Researcher: The target is the N-terminus of the putative type I specificity subunit S.MpnORF289P from Mycoplasma pneumoniae.

Target sequence: MQIKTYKIKDICDIKRGRVISKLYIKNNPGEFPVYSSATVNNGEIGRIKDCDLKGEYVTWTTDGAQAGSVFYRNGQFNATNVCGILKVNNDEIYPKFLAYALRLKAPKFVNYACPIPKLMQGTLAEIELDFTSKKIQEKIATILDTFTELSAELSAELSAELSAELRERKKQYVFYSDYLLNPKNWK

Starting minibinder: MSSPKFQGPAGRREMNALTEITGELYRDIMAEGGDDDIMYRALLRFGAHGPQDTFDELVWRLSESSDPVERAAAKVAKKVKKQLEKEQ

The two are predicted to dock like this:
Amino acid sequence: MQIKTYKIKDICDIKRGRVISKLYIKNNPGEFPVYSSATVNNGEIGRIKDCDLKGEYVTWTTDGAQAGSVFYRNGQFNATNVCGILKVNNDEIYPKFLAYALRLKAPKFVNYACPIPKLMQGTLAEIELDFTSKKIQEKIATILDTFTELSAELSAELSAELSAELRERKKQYVFYSDYLLNPKNWK
Amino acid sequence: MSSPKFQGPAGRREMNALTEITGELYRDIMAEGGDDDIMYRALLRFGAHGPQDTFDELVWRLSESSDPVERAAAKVAKKVKKQLEKEQ
């Protein structure tokens, strides 16, 4: 099997999002997510009426404490000017595999010498990644998706069991607390 | 030994499927002329992205499998596990 090494610039069209202010987001609510430099809530900072992007992309946070965070995006969305956008333009590359591979490597290239950490487009464009055949990329990505799905499913099942146990212990605590504080039971 | 987290119906079903597809990955790598280094790199991604307890359960199930391909994958996965432990 031959592993092929590509620079990001050789397999992706690279651009930045546009300026989308928090005031604009507040005044123009809608259904389409806006991605910026945050990582909580899958990177979503709000939803607006506009849809700048549609399809499969890989995004990365260019600035901030969480610079170098990489996400797979498939749908209709918007990105701000501190969110970088990768569109795969090579048929041998599976975009979801790229997202997983870049997520591991991109943090190593974040520049911490500035007051605000940055992963600039020019630096990201030169990152090299190794690729198997597309068939193998797809299977690896499927397994990684399964890890995510399994973790969420088991956490939900465990949380439900824990919630039931906690509710039963609360009933016991309330009973004994009321019993002990009632003067009728002090005899 | 398998963790209680993975012993319920969802845990057993999903871990069986994950174990099987990991063995299939190893077969596909070898069919394309790959080797244990390529499998090691793939398994390292699973350990890096997934929860550690899920990866540890995968290693255990591969090692206990009746399928010799899955047991061979377990040997590679144990090397990955040792590497990840050194990096902690």
């Amino acid at each position: 099997m031959q592993i092929k090494t590509y620079k990001i610039k050789d397999i992706c069209d690279i651009k930045r999002g546009r300026v989308i202010s928090k005031l604009y987001i507040k005044n123009n609510p809608g259904e389409f997510p806006v991605y910026s430099s945050a990582t909580v809530n899958n990177g979503e900072i709000g939803r607006i009426k506009d849809c700048d992007l549609k399809g499969e992309y890989v995004t990365w946070t260019t600035d901030g404490a969480q610079a170098g965070s990489v996400f797979y995006r498939n749908g209709q969305f918007n990105a701000t000017n501190v969110c970088g956008i990768l569109k795969v333009n090579n048929d041998e590359i599976y975009p979801k595999f790229l997202a997983y591979a870049l997520r591991l490597k991109a943090p190593k290239f974040v520049n911490y010498a500035c007051p605000i950490p940055k992963l600039m487009q020019g630096t990201l464009a030169e990152i090299e990644l190794d690729f198997t055949s597309k068939k193998i990329q797809e299977k690896i990505a499927t397994i990684l998706d399964t890890f995510t799905e399994l973790s969420a499913e088991l956490s939900a099942e465990l949380s439900a069991e824990l919630s039931a146990e906690l509710r039963e212990r609360k009933k016991q605590y309330v009973f004994y607390s009321d019993y002990l504080l009632n003067p009728k039971n002090w005899k | 030994m398998s963790s209680p987290k993975f012993q319920g119906p969802a845990g057993r079903r999903e871990m069986n499927a994950l174990t099987e597809i990991t063995g299939e990955l190893y077969r596909d790598i070898m069919a394309e002329g790959g080797d244990d280094d390529i499998m090691y790199r793939a398994l390292l991604r699973f350990g890096a992205h997934g929860p550690q307890d899920t990866f540890d359960e995968l290693v255990w199930r591969l090692s206990e499998s009746s399928d010799p391909v899955e047991r061979a994958a377990a040997k590679v996965a144990k090397k990955v596990k040792k590497q990840l432990e050194k990096e902690q």

Modeller: None of these binders has been made or assayed, so the structures and binding effects are all predictions.

Researcher: What happens when the binder's isoleucine 38 goes to alanine and glycine 50 to methionine?

Modeller: Predicted binding is reduced, so the starting design remains the reference. Ile38, in the binder's second helix, rests against target Met1 and Ile3, and the shorter alanine loses both. Met50, in the following loop, lies against target Phe147, which glycine only grazes. The binder also sits differently. Losing a hydrophobic anchor may outweigh the new contact, but the two effects cannot be separated.

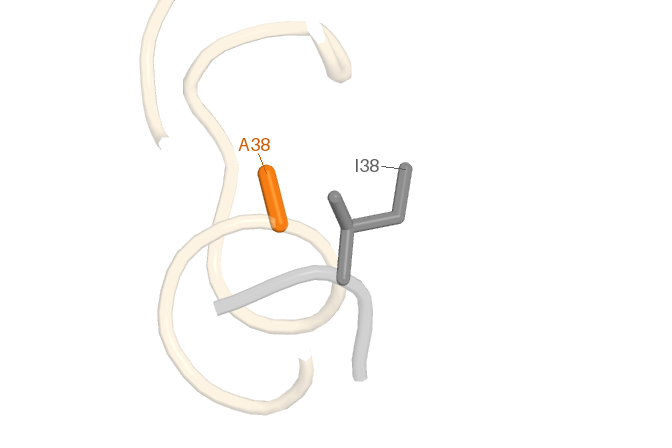
Isoleucine 38 to alanine, with the old side chain gray and the new one orange; target residues, blue in these close-ups, are too distant to appear here. Dashes in these pictures mark polar contacts in a single prediction; the text goes by what most predictions agree on, which may be fewer bonds.

Researcher: What about glycine 50 to phenylalanine alone?

Modeller: Predicted binding is essentially unchanged, and glycine stays. The ring reaches target Leu144, Phe147 and Thr148, and the binder's N-terminal region picks up contacts. However, its second helix gives up contacts with target Phe97, Ile140 and Ile143, so the gains and losses may cancel.

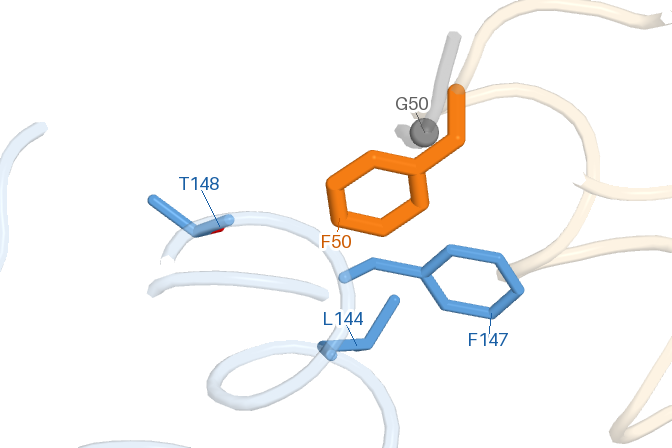
Glycine 50 to phenylalanine, with target Leu144, Phe147 and Thr148.

Researcher: In the first helix, how do glutamate 14 to leucine and alanine 17 to leucine fare?

Modeller: The calculation strongly disfavors them, and neither is kept. In the reference, Glu14 touches target Leu150 and lies near the like-charged Glu149 and Glu153, while binder Ala17 has no stable partner. Removing that repulsion looks sensible, yet the mutant cannot be placed reliably on the target. The old contacts do not explain why.

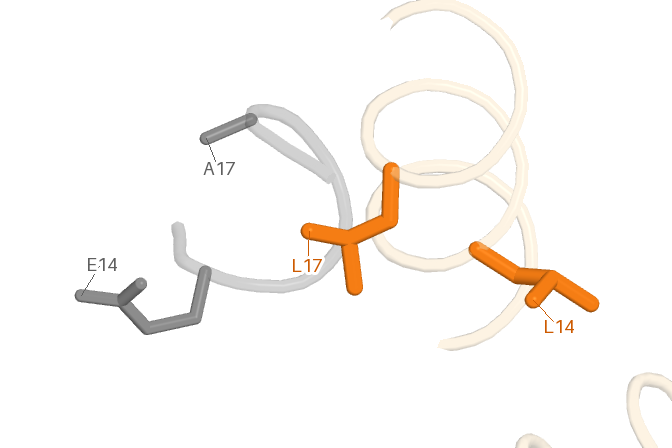
Glutamate 14 to leucine and alanine 17 to leucine in the binder.

Researcher: And leucine 18 to isoleucine with aspartate 28 to glutamate, in the same helix?

Modeller: Predicted binding is greatly reduced, with no dependable model of the complex, so the reference stands. Leu18 normally nestles among target Ile143, Thr146 and Phe147, and Asp28 forms salt bridges with target Lys135 and Lys139. Both substitutions preserve chemical character, which suggests that branching or reach matters at one or both sites.

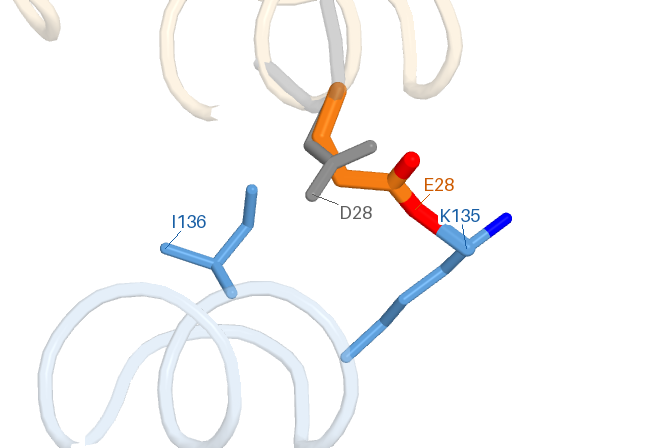
Aspartate 28 to glutamate, with target Lys135 and Ile136.

Researcher: Suppose we change glutamate 32 to tryptophan and threonine 54 to isoleucine.

Modeller: That mutant is disfavored by the calculation and set aside. Glu32, ending the first helix, hydrogen bonds to target Ser133 and pairs its backbone with that of target Met1. Tryptophan spreads over more of this patch but makes neither bond. In the third helix, Ile54 keeps threonine's contact with target Phe147 and adds Leu150 and Ser151. Meanwhile, binder Leu18 and Leu25 lose target Ile143 and Ile136, respectively. The added bulk may come at the expense of the existing fit.

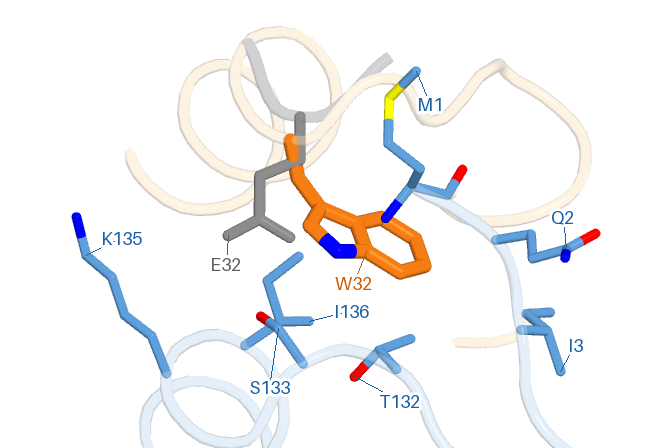
Glutamate 32 to tryptophan, with target residues including Met1, Ile3, Ser133 and Ile136.

Researcher: What comes of glutamate 14 to phenylalanine with phenylalanine 55 to valine?

Modeller: A large reduction in predicted binding, so both are dropped. The reference has Glu14 against target Leu150 and Phe55, in the third helix, against target Phe147. The mutant has no trustworthy bound arrangement to compare. Valine could remove support around Phe147, or the new ring could fit poorly.

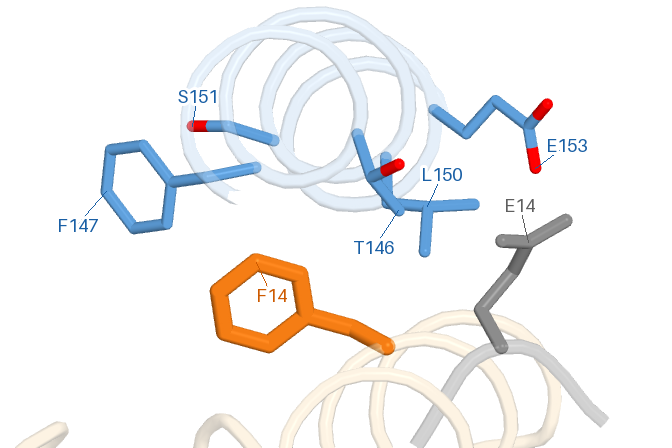
Glutamate 14 to phenylalanine, with target Thr146, Phe147, Leu150, Ser151 and Glu153.

Researcher: How about glutamate 14 to leucine with phenylalanine 46 to isoleucine?

Modeller: This pair is also strongly disfavored by the calculation, and the reference holds. Phe46 projects from the second helix onto target Ile140, Ile143, Leu144 and Phe147. The mutant's placement is too uncertain to show what replaces those contacts. Every mutant lacking Glu14 so far fares badly, but each carries a second substitution.

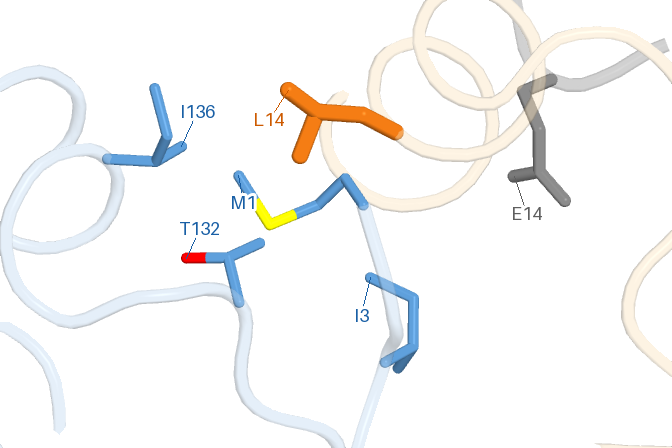
Glutamate 14 to leucine, with target Met1, Ile3, Thr132 and Ile136.

Researcher: And phenylalanine 46 to isoleucine by itself?

Modeller: Predicted binding is improved, and this becomes the reference. Isoleucine retains target Ile143, Leu144 and Phe147, though it loses Ile140, and binder Leu58 no longer meets Phe147. The contacts alone do not explain the gain; perhaps a smaller aliphatic group sits more comfortably on this hydrophobic surface. The comparison also shows that Leu14 is what harms the previous mutant.

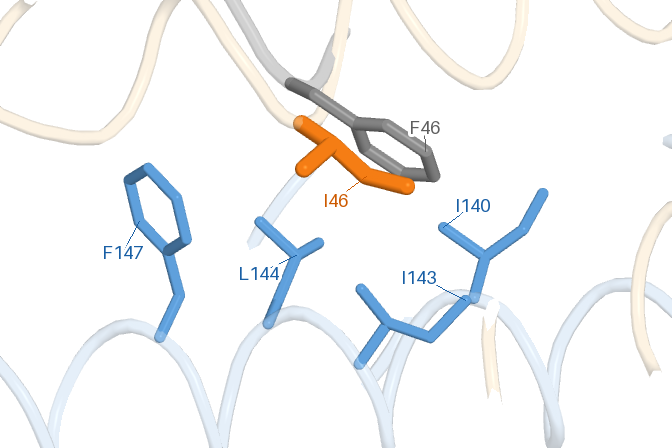
Phenylalanine 46 to isoleucine, with target Ile140, Ile143, Leu144 and Phe147.

Researcher: With Ile46 in place, what do phenylalanine 6 to glycine and glutamate 32 to aspartate do?

Modeller: They reduce predicted binding and are not carried forward. Phe6, in the binder's opening loop, only brushes target Leu154, and glycine has no lasting contact. Asp32 keeps the bonds to target Met1 and Ser133 but loses Ile136. Binder Asp28 also loses its salt bridge to target Lys135, although Arg41 gains one to target Asp130. A looser loop or the shorter acid could be responsible.

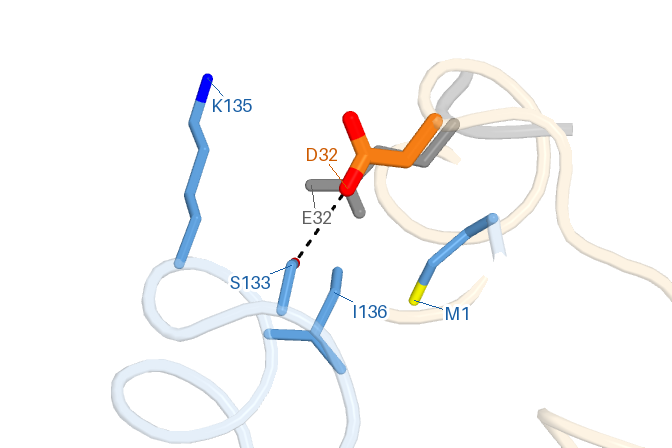
Glutamate 32 to aspartate, with target Met1, Ser133, Lys135 and Ile136.

Researcher: What if the binder's own methionine 1 goes to lysine, and alanine 10 to serine?

Modeller: The calculation shows no real preference, so the reference stays. Neither residue at binder position 1 engages the target steadily. In the first helix, Ser10 turns alanine's glancing contacts into packing against target Glu153 and hydrogen bonds with Glu157. Such bonds may gain little because they replace bonds to water.

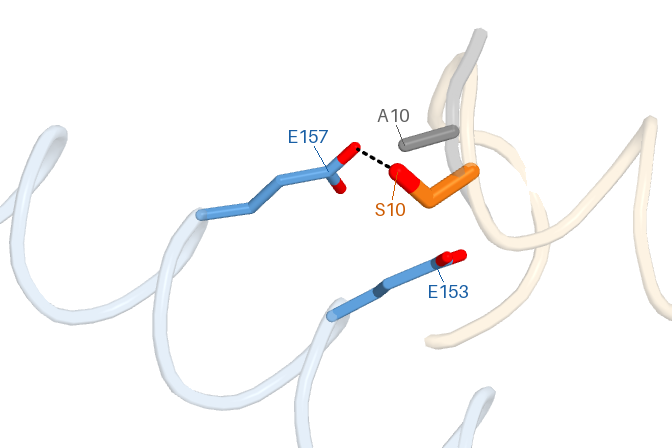
Alanine 10 to serine, with target Glu153 and Glu157.

Researcher: How does the binder take glutamate 32 to isoleucine with glycine 50 to tryptophan?

Modeller: Predicted binding is sharply reduced, and both are discarded. No credible complex emerges, so any reason is tentative. Isoleucine cannot make a side-chain hydrogen bond to target Ser133 as glutamate does, and tryptophan may be too large for the space beside target Phe147.

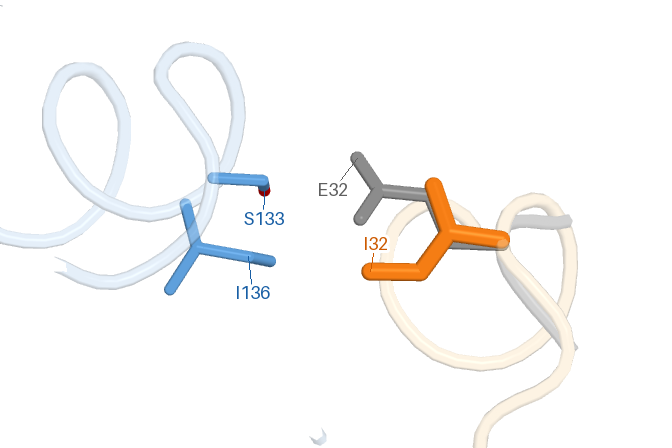
Glutamate 32 to isoleucine, with target Ser133 and Ile136.

Researcher: And glutamate 14 to leucine with glycine 50 to leucine?

Modeller: The calculation favors this mutant, making it the new reference. Leu14 keeps the contact with target Leu150, adds Phe147 and removes a negative charge near Glu153. Leu50 settles against target Leu144 and Phe147, where glycine offers almost nothing.

The earlier mutant with Leu14 and Ile46 differs from this one only in having Gly50, so Leu50 makes the difference in that setting. Perhaps it holds the binder where both leucines can enclose Phe147. Whether Leu50 helps without Leu14 is unknown.

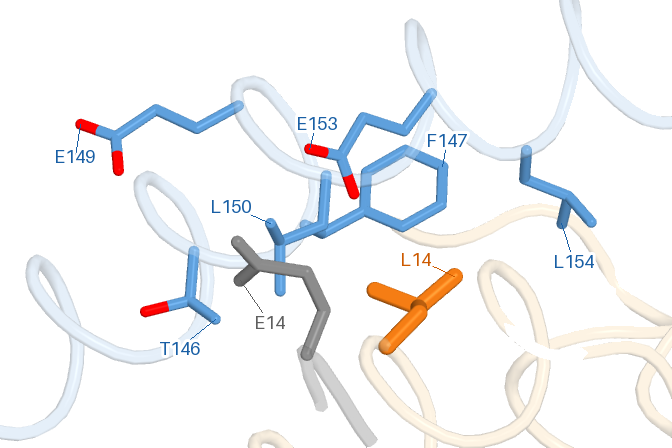
Glutamate 14 to leucine, with target residues including Phe147, Leu150 and Glu153.

Researcher: Keeping both leucines, what about arginine 45 to isoleucine and alanine 48 to lysine?

Modeller: Predicted binding is slightly improved, and both join the reference. They sit in the second helix. Arg45 touches target Phe97 and Ala101, whereas isoleucine keeps only Phe97. Lys48 leans on target Leu104, as alanine does. Isoleucine and lysine's hydrocarbon stem may suit these nonpolar partners, but no new contact accounts for the small gain.

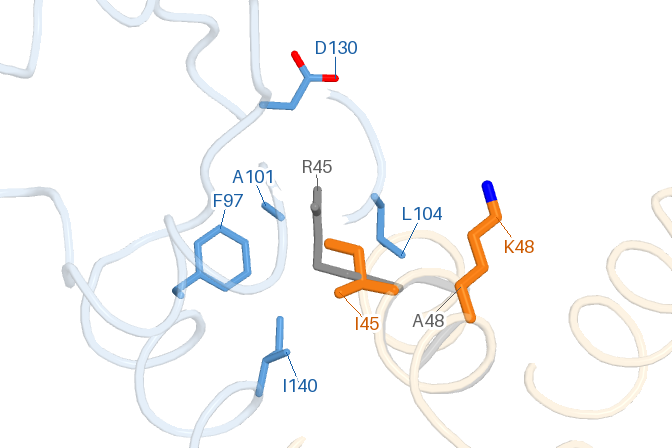
Arginine 45 to isoleucine and alanine 48 to lysine, with target residues including Phe97, Ala101 and Leu104.

Researcher: What does glutamate 32 to tyrosine do?

Modeller: It leaves predicted binding about the same, so glutamate is retained. Tyrosine gives up target Met1, Ser133 and Ile136 to lie against Lys135 and hydrogen bond with it. Binder Asp28 loses its salt bridge to that lysine, while Gly33 gains a backbone bond to target Met1. This looks like an even trade.

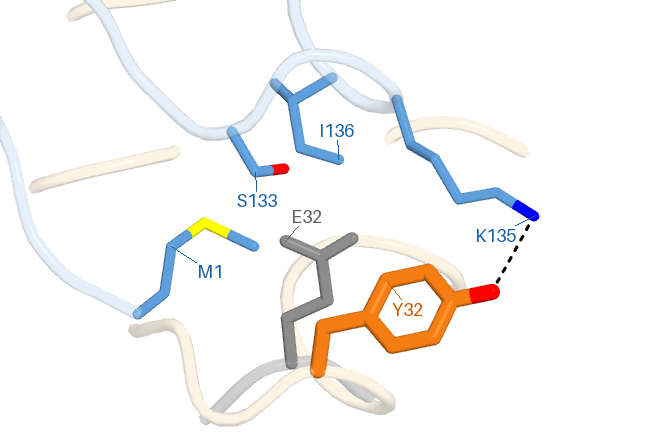
Glutamate 32 to tyrosine, with target Met1, Ser133, Lys135 and Ile136.

Researcher: And isoleucine 21 to glutamine with glutamate 24 to glutamine, in the first helix?

Modeller: Predicted binding is effectively unchanged, and neither is adopted. Gln21 keeps isoleucine's contacts with target Ile143 and Thr146, loses Lys139 and Thr142, and adds a hydrogen bond to Thr146. Neutral Gln24 gives up the salt bridge to target Lys139. The new bond may compensate, or the lost contacts may contribute little.

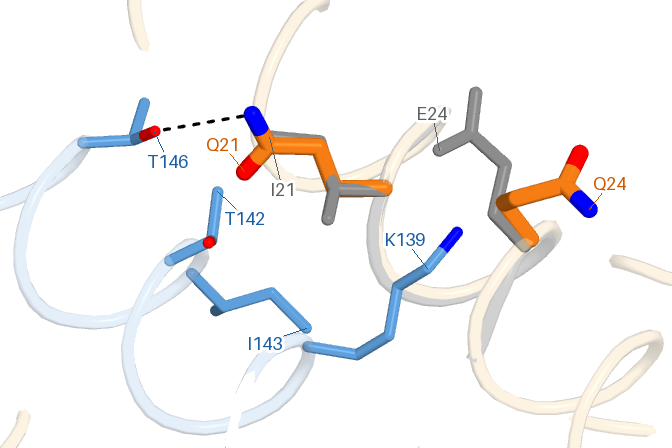
Isoleucine 21 to glutamine and glutamate 24 to glutamine, with target Lys139, Thr142, Ile143 and Thr146.

Researcher: Which design is best overall?

Modeller: The one carrying Leu14, Ile45, Ile46, Lys48 and Leu50, whose predicted binding is greatly improved over the start and whose interface is modelled with confidence.

Its sequence: MSSPKFQGPAGRRLMNALTEITGELYRDIMAEGGDDDIMYRALLIIGKHLPQDTFDELVWRLSESSDPVERAAAKVAKKVKKQLEKEQ

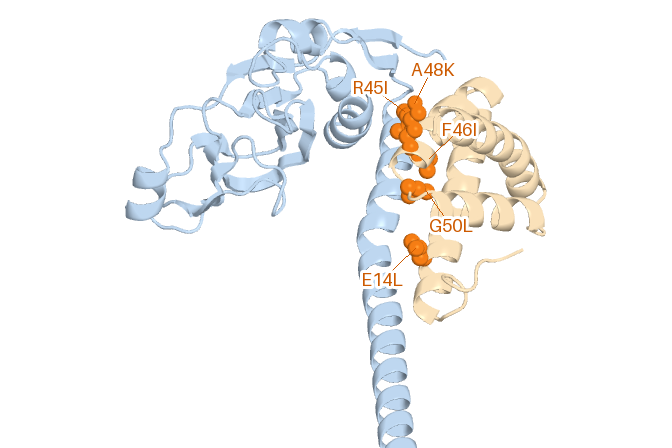
The whole complex, with the target pale blue, the binder pale orange and side chains that differ from the start as orange spheres.

Researcher: So what does this target want from a binder?

Modeller: The predictions favor aliphatic side chains along the target's hydrophobic helical face, from Ile136 through Phe147 to Leu150. Binder Leu18, Ile21 and Leu25 cover much of it, with isoleucine preferred to phenylalanine at 46, and leucine favored at 14 when paired with Leu50. Nearby, binder Ile38 covers target Met1 and Ile3, while Ile45, Lys48 and His49 meet the target stretch from Phe97 to Leu104.

Polar residues line the edges. Binder Asp28 pairs with target Lys135 and Lys139, Arg41 with target Asp130, and Glu32 with target Ser133. Tyrosine at 32 is tolerated, as are glutamines at 21 and 24 together, but their new hydrogen bonds come with no predicted gain.

The predictions argue against a hydrophobic residue at 14 while 50 remains glycine. They also disfavor mutants that shrink Phe6, Ile38 or Phe55, reshape Leu18 and Asp28, or place tryptophan at 32 or 50, although each of those cautions rests on paired substitutions.